Biochemist: The target is chloroplastic elongation factor Ts from Cyanidium caldarium: MSNKSSKTSKVSIDLIKQLREKTGVSIKDCKEALRKHDGDIAKALREIQEQGSAIAQEKHNRITVHGRIASYIHINNRMGSLVEINCETDSAANSEEFAKLCQHIAMQIVACPEIKYVKFEDIPEEIKNHYIEVESQSKDLQDKPAQSKNKIIRGRIDKKLRRMCLLDQANIKDDKVTVNDLIKEKINKFKENIQINRFARFTIGEKI

The starting binder is: MSELEIAKEILYELKEEAKELKKEVKSEEAEESLDLFQYYIFMTFKAIKDGKSISEILEPLEDAIEMLKVLEEAIKKQQ

Backbone model:
Amino acid sequence: MSNKSSKTSKVSIDLIKQLREKTGVSIKDCKEALRKHDGDIAKALREIQEQGSAIAQEKHNRITVHGRIASYIHINNRMGSLVEINCETDSAANSEEFAKLCQHIAMQIVACPEIKYVKFEDIPEEIKNHYIEVESQSKDLQDKPAQSKNKIIRGRIDKKLRRMCLLDQANIKDDKVTVNDLIKEKINKFKENIQINRFARFTIGEKI
Amino acid sequence: MSELEIAKEILYELKEEAKELKKEVKSEEAEESLDLFQYYIFMTFKAIKDGKSISEILEPLEDAIEMLKVLEEAIKKQQ
């Protein structure tokens, strides 16, 4: 008597296929979500979408001790980059997909001459405070109420600071998403944390 | 029509061309050419977004057009 699971199995196969088509997640994950929600595809879909966001957030804190160094020298030989991108396993680090990601990011860095930091959280507080001080002295703010003035200042410095952050840059291959969105996509695909650790960008004649 | 408006229209056409040509890319040579084509499209977009002068906008735009020719030749070699 195998089976009460046979009647759910037949319906579950069609529902698993539909859910996989909508979500792109593994057959196992689709099956578990549908089983949990008694074949209710709308509830299973919602759970998978919520889990995807939670999985990306959970993996953010995982330690990454493997990775690749990648470089890009622009065709004019006047600009170049080096980047360290970390991941959790040696298997991921050696994959062709990870190598292509690293090459993409190395080229992205060359394309973005204003970047100095990987992410906003890497910006020293003293640099943030300098931008606040400079912006607070803007002449177009002198007659505004303090609350309105502070909101404008915060918006302006946030915009300027994010222009210096690699993760906030528009992706060179799809300007509708950021580099951070690309990294999140790859984390979800590899099922492990991926972090851009550091980079260097050189242009002929720049001062260190 | 101003030079800037003409540059924006050309940029739009190049972005659409990149989408279509990406479907035909198979070789490493074509992949590298597509990457450079997209790089110069992005630099043109960034120059416009940053309010650069018309000469600073046209420079990467001309490079993108040159890379389109290189990309098309690389795709032709795949056949």

Structural biologist: Nothing here is measured in a lab; every structure and every effect is a computed prediction.

Biochemist: The first design makes L36G, Y39K and M43W in binder helix 2. L36 grazes target Y72, H74, I75 and M107, Y39 rests against target H74, M107 and A111, and M43 also meets A111. Does predicted binding drop?

Structural biologist: Yes, sharply, and the binder has no reliable placement. Glycine may weaken the helix, lysine puts charge on a largely nonpolar patch, and tryptophan may be too bulky, but their effects can't be separated.

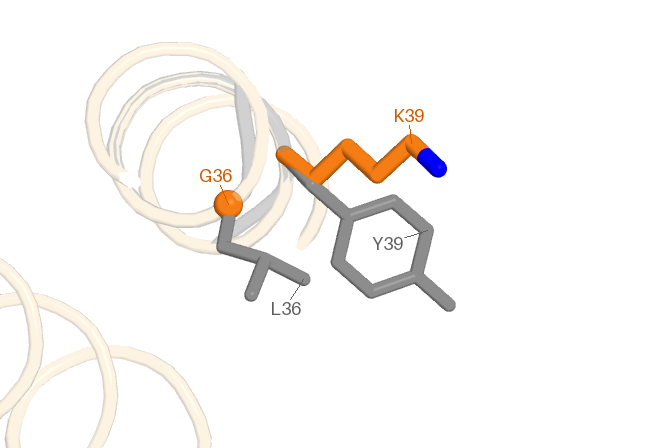
Y39K and L36G, with the parent overlaid on the new pose and no target residue near enough to draw; close-ups show old side chains gray, new ones orange and target residues blue. Throughout, dashed lines are the polar contacts of just the one model drawn; only those that persist from model to model count as bonds in the text.

Biochemist: Binder K15 forms a salt bridge with target D175, Y40 hydrogen-bonds to target H74, and F42 nestles against target A111, C112, A170 and I172. How does a design with K15R, Y40Q and F42V rank against the parent, our best so far?

Structural biologist: Far below it in predicted binding, with no trustworthy pose. Valine probably can't fill the space F42 occupies, though either other substitution could contribute.

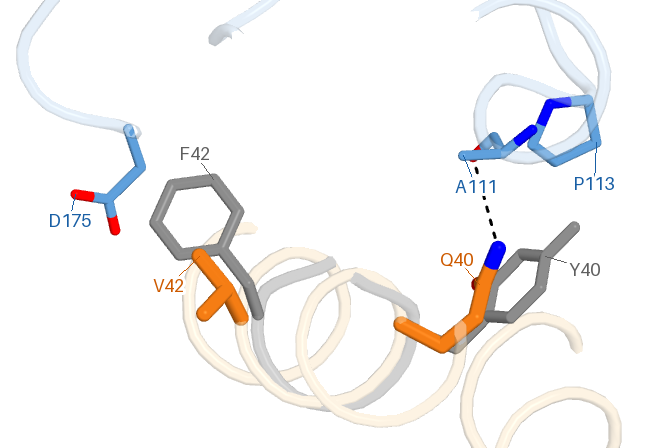
F42V and Y40Q, parent overlaid on the new pose, with target A111, P113 and D175.

Biochemist: Assess whether M43I, K46N and D50V damage binding. Binder M43 touches target A111, K46 sits near the like-charged target R163, and D50 pairs with R163 while lying near target E114.

Structural biologist: They do; predicted binding suffers badly, and the docking becomes uncertain. Losing charges along helix 2 may matter, but no substitution is isolated.

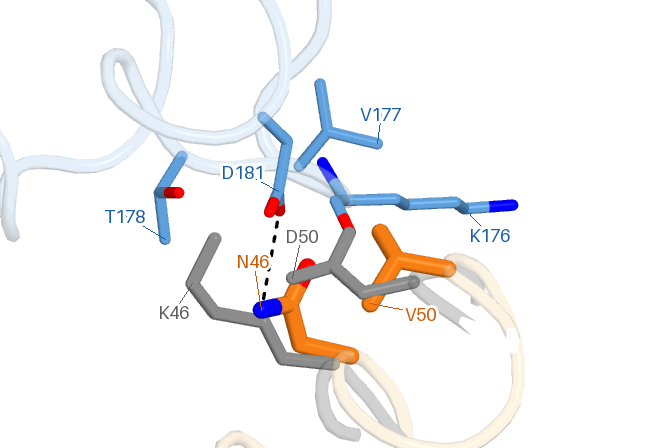
K46N and D50V, parent overlaid on the new pose, with target K176, V177, T178 and D181.

Biochemist: Binder D35 lies against target M107 and forms a salt bridge with target K173. Judge D35Q alone: does binding drop?

Structural biologist: Yes, the prediction falls steeply, leaving no dependable pose. Glutamine is longer and neutral, which suggests that a short acidic side chain facing K173 helps anchor the binder.

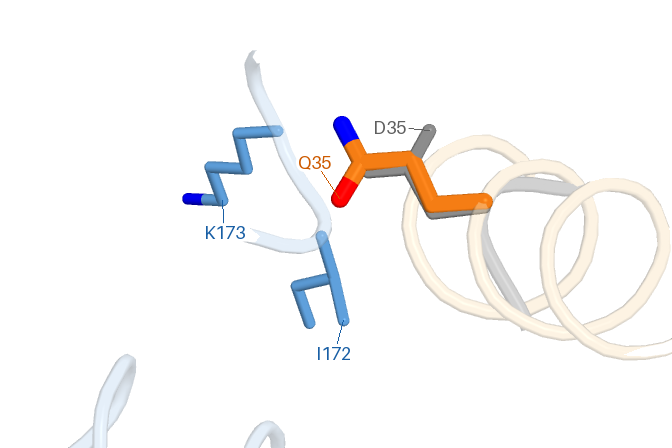
D35Q, parent overlaid on the new pose, with target I172 and K173.

Biochemist: Y39F removes the hydroxyl from the binder ring that meets target H74, M107 and A111. Where does it rank?

Structural biologist: Far above the parent in predicted binding, so it becomes the new parent. F39 keeps those contacts and adds target V110, although binder E31 loses its salt bridge to target K100. A plain ring probably settles better into this greasy patch, with no hydroxyl to strip of water.

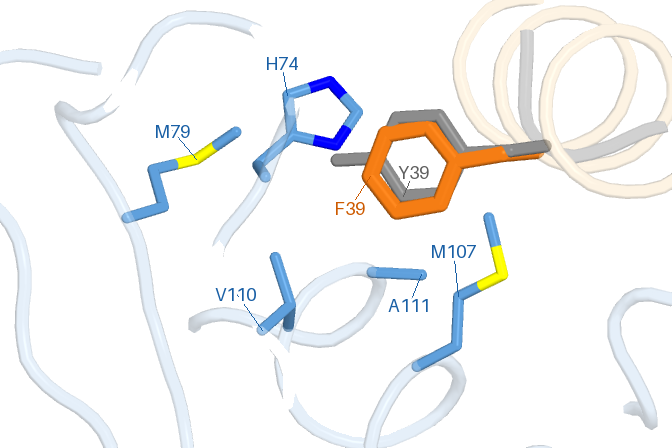
Y39F with target H74, M79, M107, V110 and A111.

Biochemist: Do K46R, S55E and L68Q damage binding? In this parent, K46 pairs with target E114 and lies near target R163, while S55 and L68, in helix 3, make no lasting target contact.

Structural biologist: They don't; predicted binding is stable, and the parent stays. R46 touches target C112 and hydrogen-bonds to target Q169, but loses the E114 pairing and remains near R163, perhaps an even trade. The other two still don't engage the target.

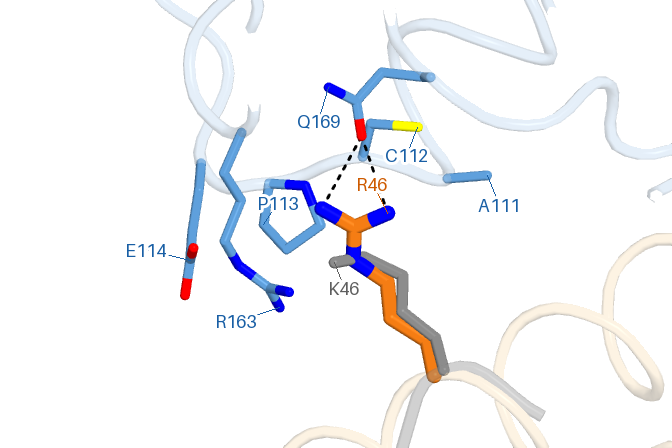
K46R with target C112, E114, R163 and Q169.

Biochemist: Judge D35F, L36F and F42V together. Binder D35 contacts target M107 and K173, L36 leans on target I75 and M107, and F42 covers target A111, C112, A170 and I172. Does binding drop?

Structural biologist: Yes, heavily in the prediction, and no convincing complex emerges. Losing the D35 charge could be enough, given D35Q, but crowding at 36 or a gap at 42 may add to it.

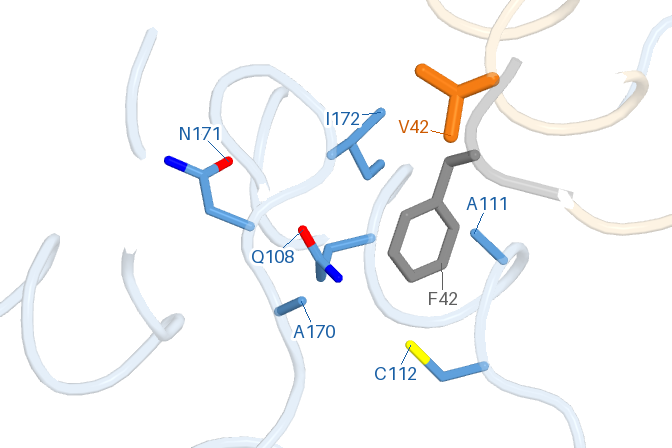
F42V with target A111, C112, A170 and I172.

Biochemist: Binder E66, in helix 3, has no steady partner on the target. How should E66Y rank?

Structural biologist: Level with the parent in predicted binding, and it isn't kept. Y66 finds no partner either. The bridge from binder E31 to target K100 reappears, without evident benefit.

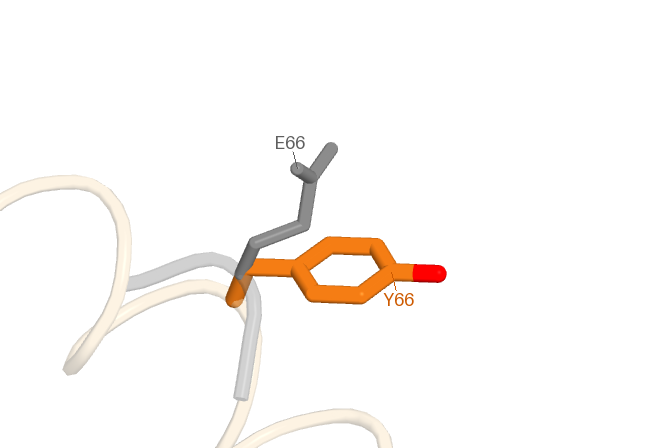
E66Y, with no target residue near enough to draw.

Biochemist: Assess whether S55A, E59A and E66Y together hurt binding. None of these helix 3 positions in the binder consistently touches the target.

Structural biologist: They don't; modelled binding is about the same, so the parent stands. The new side chains also stay out of the interface, which probably explains the tolerance.

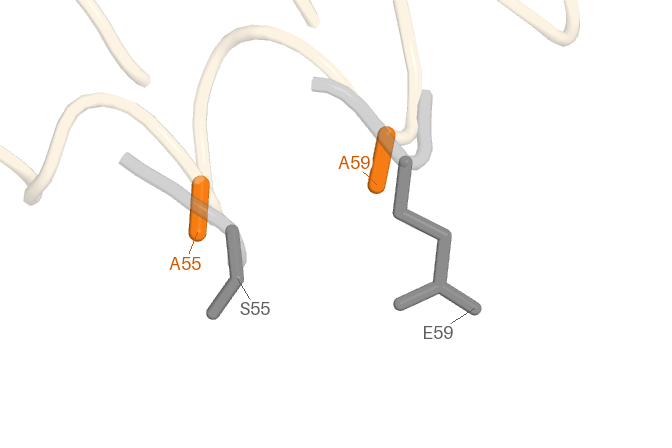
S55A and E59A, with no target residue near enough to draw.

Biochemist: Now take K15R, F39D and D50Y. Binder K15 pairs with target D175, F39 sits on target H74, M107, V110 and A111, and D50 pairs with target R163. Does binding drop?

Structural biologist: Yes, predicted binding plunges, and the binder can't be placed with confidence. I suspect F39D most, since it swaps a ring for a charge that is costly to bury, but it isn't tested alone.

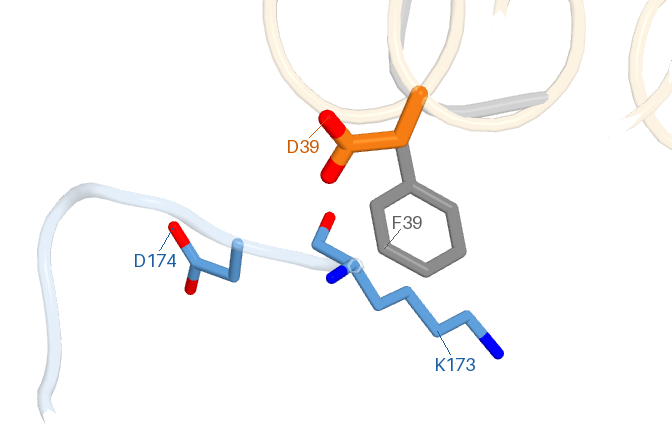
F39D, parent overlaid on the new pose, with target K173 and D174.

Biochemist: How does a design with E17A, M43E and Q79N rank? Binder M43 touches target A111, while E17 in helix 1 and the terminal Q79 have no regular target contacts.

Structural biologist: Far below the parent in the prediction, with no reliable pose. Only position 43 is at the interface, so a carboxylate against the methyl group of A111 is the likeliest cause, though unproven.

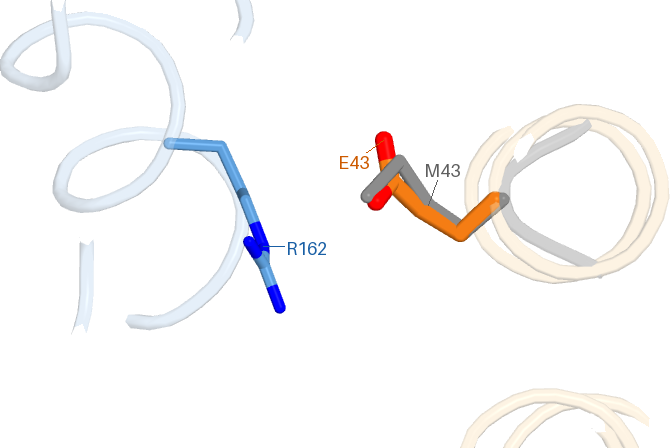
M43E, parent overlaid on the new pose, with target R162.

Biochemist: Assess whether D50Y alone damages binding. The binder's aspartate bridges to target R163 and sits near the like-charged target E114.

Structural biologist: It doesn't; computed binding holds, and the parent is unchanged. Y50 lies against R163, so packing may replace the charge pairing. Among other shifts, binder F39 reaches target I172 and binder K46 hydrogen-bonds to target Q169, while binder Q38 leaves target K173.

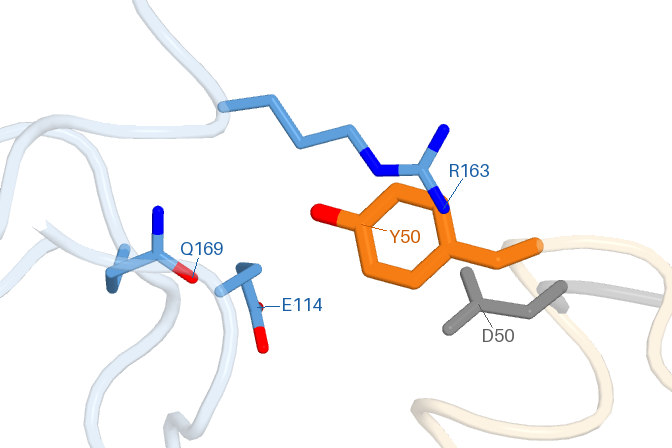
D50Y with target E114, R163 and Q169.

Biochemist: Judge F42L, which replaces the binder's ring against target A111, C112, A170 and I172. Does binding drop?

Structural biologist: Yes, by a wide predicted margin, and the pose becomes uncertain. Leucine is hydrophobic too, so this site seems to need the size or flat shape of the ring.

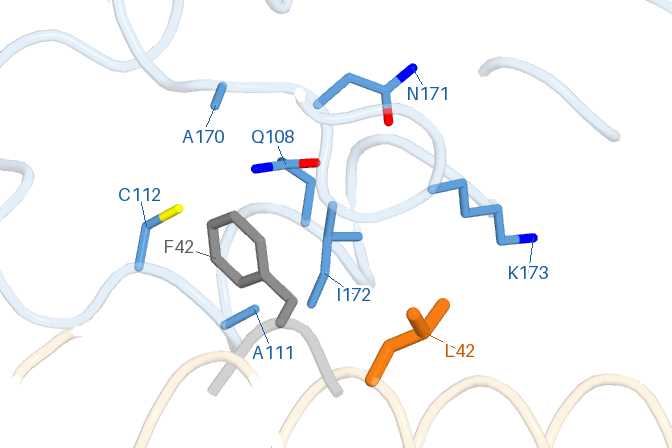
F42L with target A111, C112, A170 and I172.

Biochemist: And F42Y, which adds a hydroxyl to that ring at the same target site? Where does it rank?

Structural biologist: Below the parent in predicted binding, though less severely than leucine. Y42 keeps the packing, adds target N171, and hydrogen-bonds to target Q108 and the A170 backbone. Those bonds may not repay the cost of burying and accommodating the hydroxyl. F42 stays.

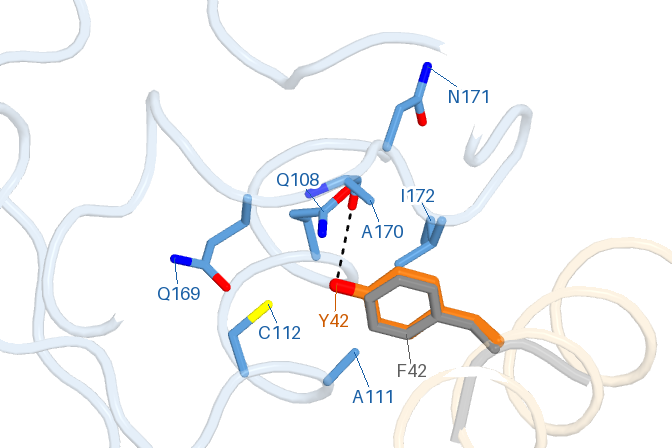
F42Y with target Q108, A111, C112, A170, N171 and I172.

Biochemist: Do K19R, F45W and K46R damage binding? In the parent, K19 has no steady target contact, F45 touches target D175, and K46 pairs with target E114 near target R163.

Structural biologist: They don't; predicted binding improves greatly, and all three pass into the new parent. W45 spans target A170 and D175, R46 keeps the E114 bridge and hydrogen-bonds to target Q169, and R19 stays unengaged. The earlier design containing K46R was level, so I suspect the broader tryptophan ring, perhaps together with R46, but nothing isolates it.

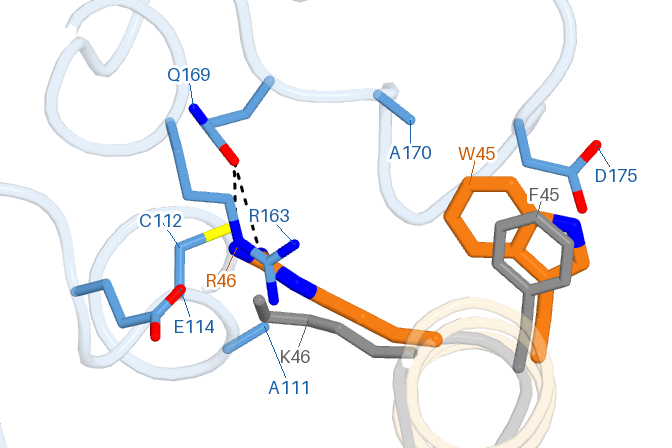
K46R and F45W with target E114, R163, Q169, A170 and D175.

Biochemist: Judge S55E on this parent, where the binder's serine makes no lasting contact with the target. Does binding drop?

Structural biologist: No, it holds steady in the prediction, and the substitution isn't kept. E55 also stays clear of the target, so its charge probably matters little.

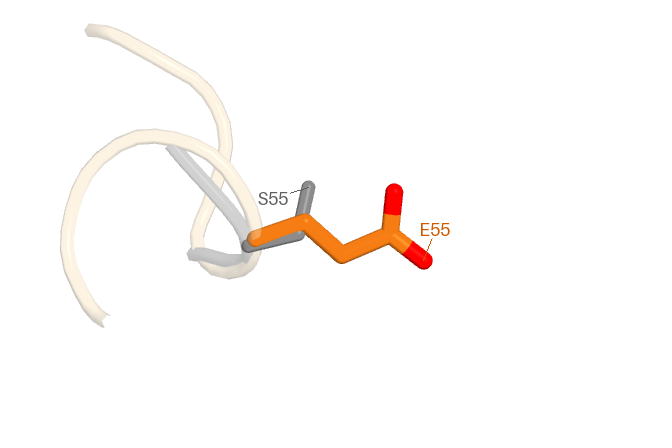
S55E, with no target residue near enough to draw.

Biochemist: Binder M43 rests on target A111. How should M43I alone be ranked?

Structural biologist: Slightly above the parent in predicted binding, and it is kept. I43 touches the same residue, so the contacts don't explain the gain. It does hint that the earlier loss with M43I, K46N and D50V owes more to the other two, although the parent differs.

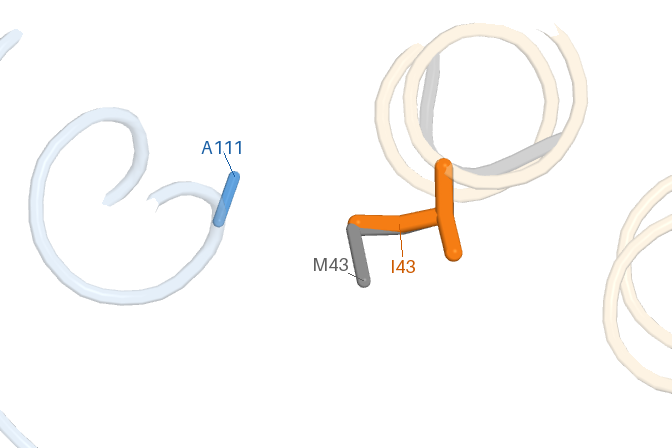
M43I with target A111.

Biochemist: Which design is best overall?

Structural biologist: The one carrying K19R, Y39F, M43I, F45W and K46R, predicted to bind far better than the start, with a confidently modelled interface: MSELEIAKEILYELKEEARELKKEVKSEEAEESLDLFQFYIFITWRAIKDGKSISEILEPLEDAIEMLKVLEEAIKKQQ

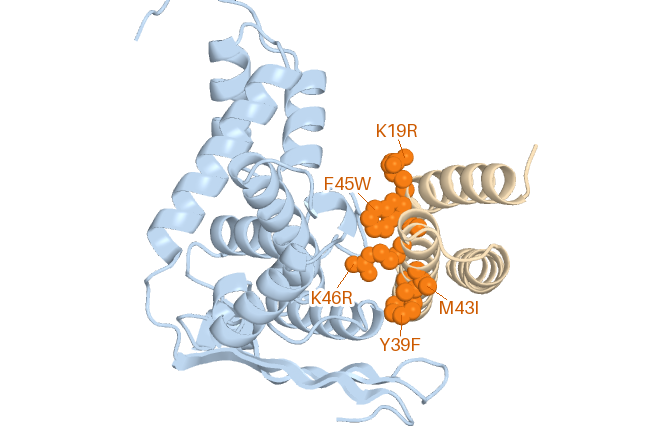
The final complex, with the target pale blue, the binder pale orange and side chains that differ from the start as orange spheres.

Biochemist: So what does this target want from a binder?

Structural biologist: The predictions favor a hydrophobic face on binder helix 2. Phenylalanine suits position 39, against target H74, M107, V110 and A111, and position 42, against target A111, C112, A170, N171 and I172. It beats tyrosine at both. Beside them, binder L36 covers target I75 and M107, and isoleucine has a slight edge over methionine at 43.

Around that core, they favor aspartate at 35, facing target K173. The best design also has W45 packing against target A170 and hydrogen-bonding to target D175, and R46 hydrogen-bonding to target Q169, though their separate worth is unknown. Binder K15, E31 and D50 pair with target D175, K100 and R163 respectively, and binder Y40 hydrogen-bonds to target H74. The E31 and D50 bridges look dispensable.

The predictions argue against neutralizing D35 and against shrinking F42 or giving it a hydroxyl. Less directly, they argue against charges at 39 or 43. The helix 3 positions tried tolerate change but offer no predicted gain.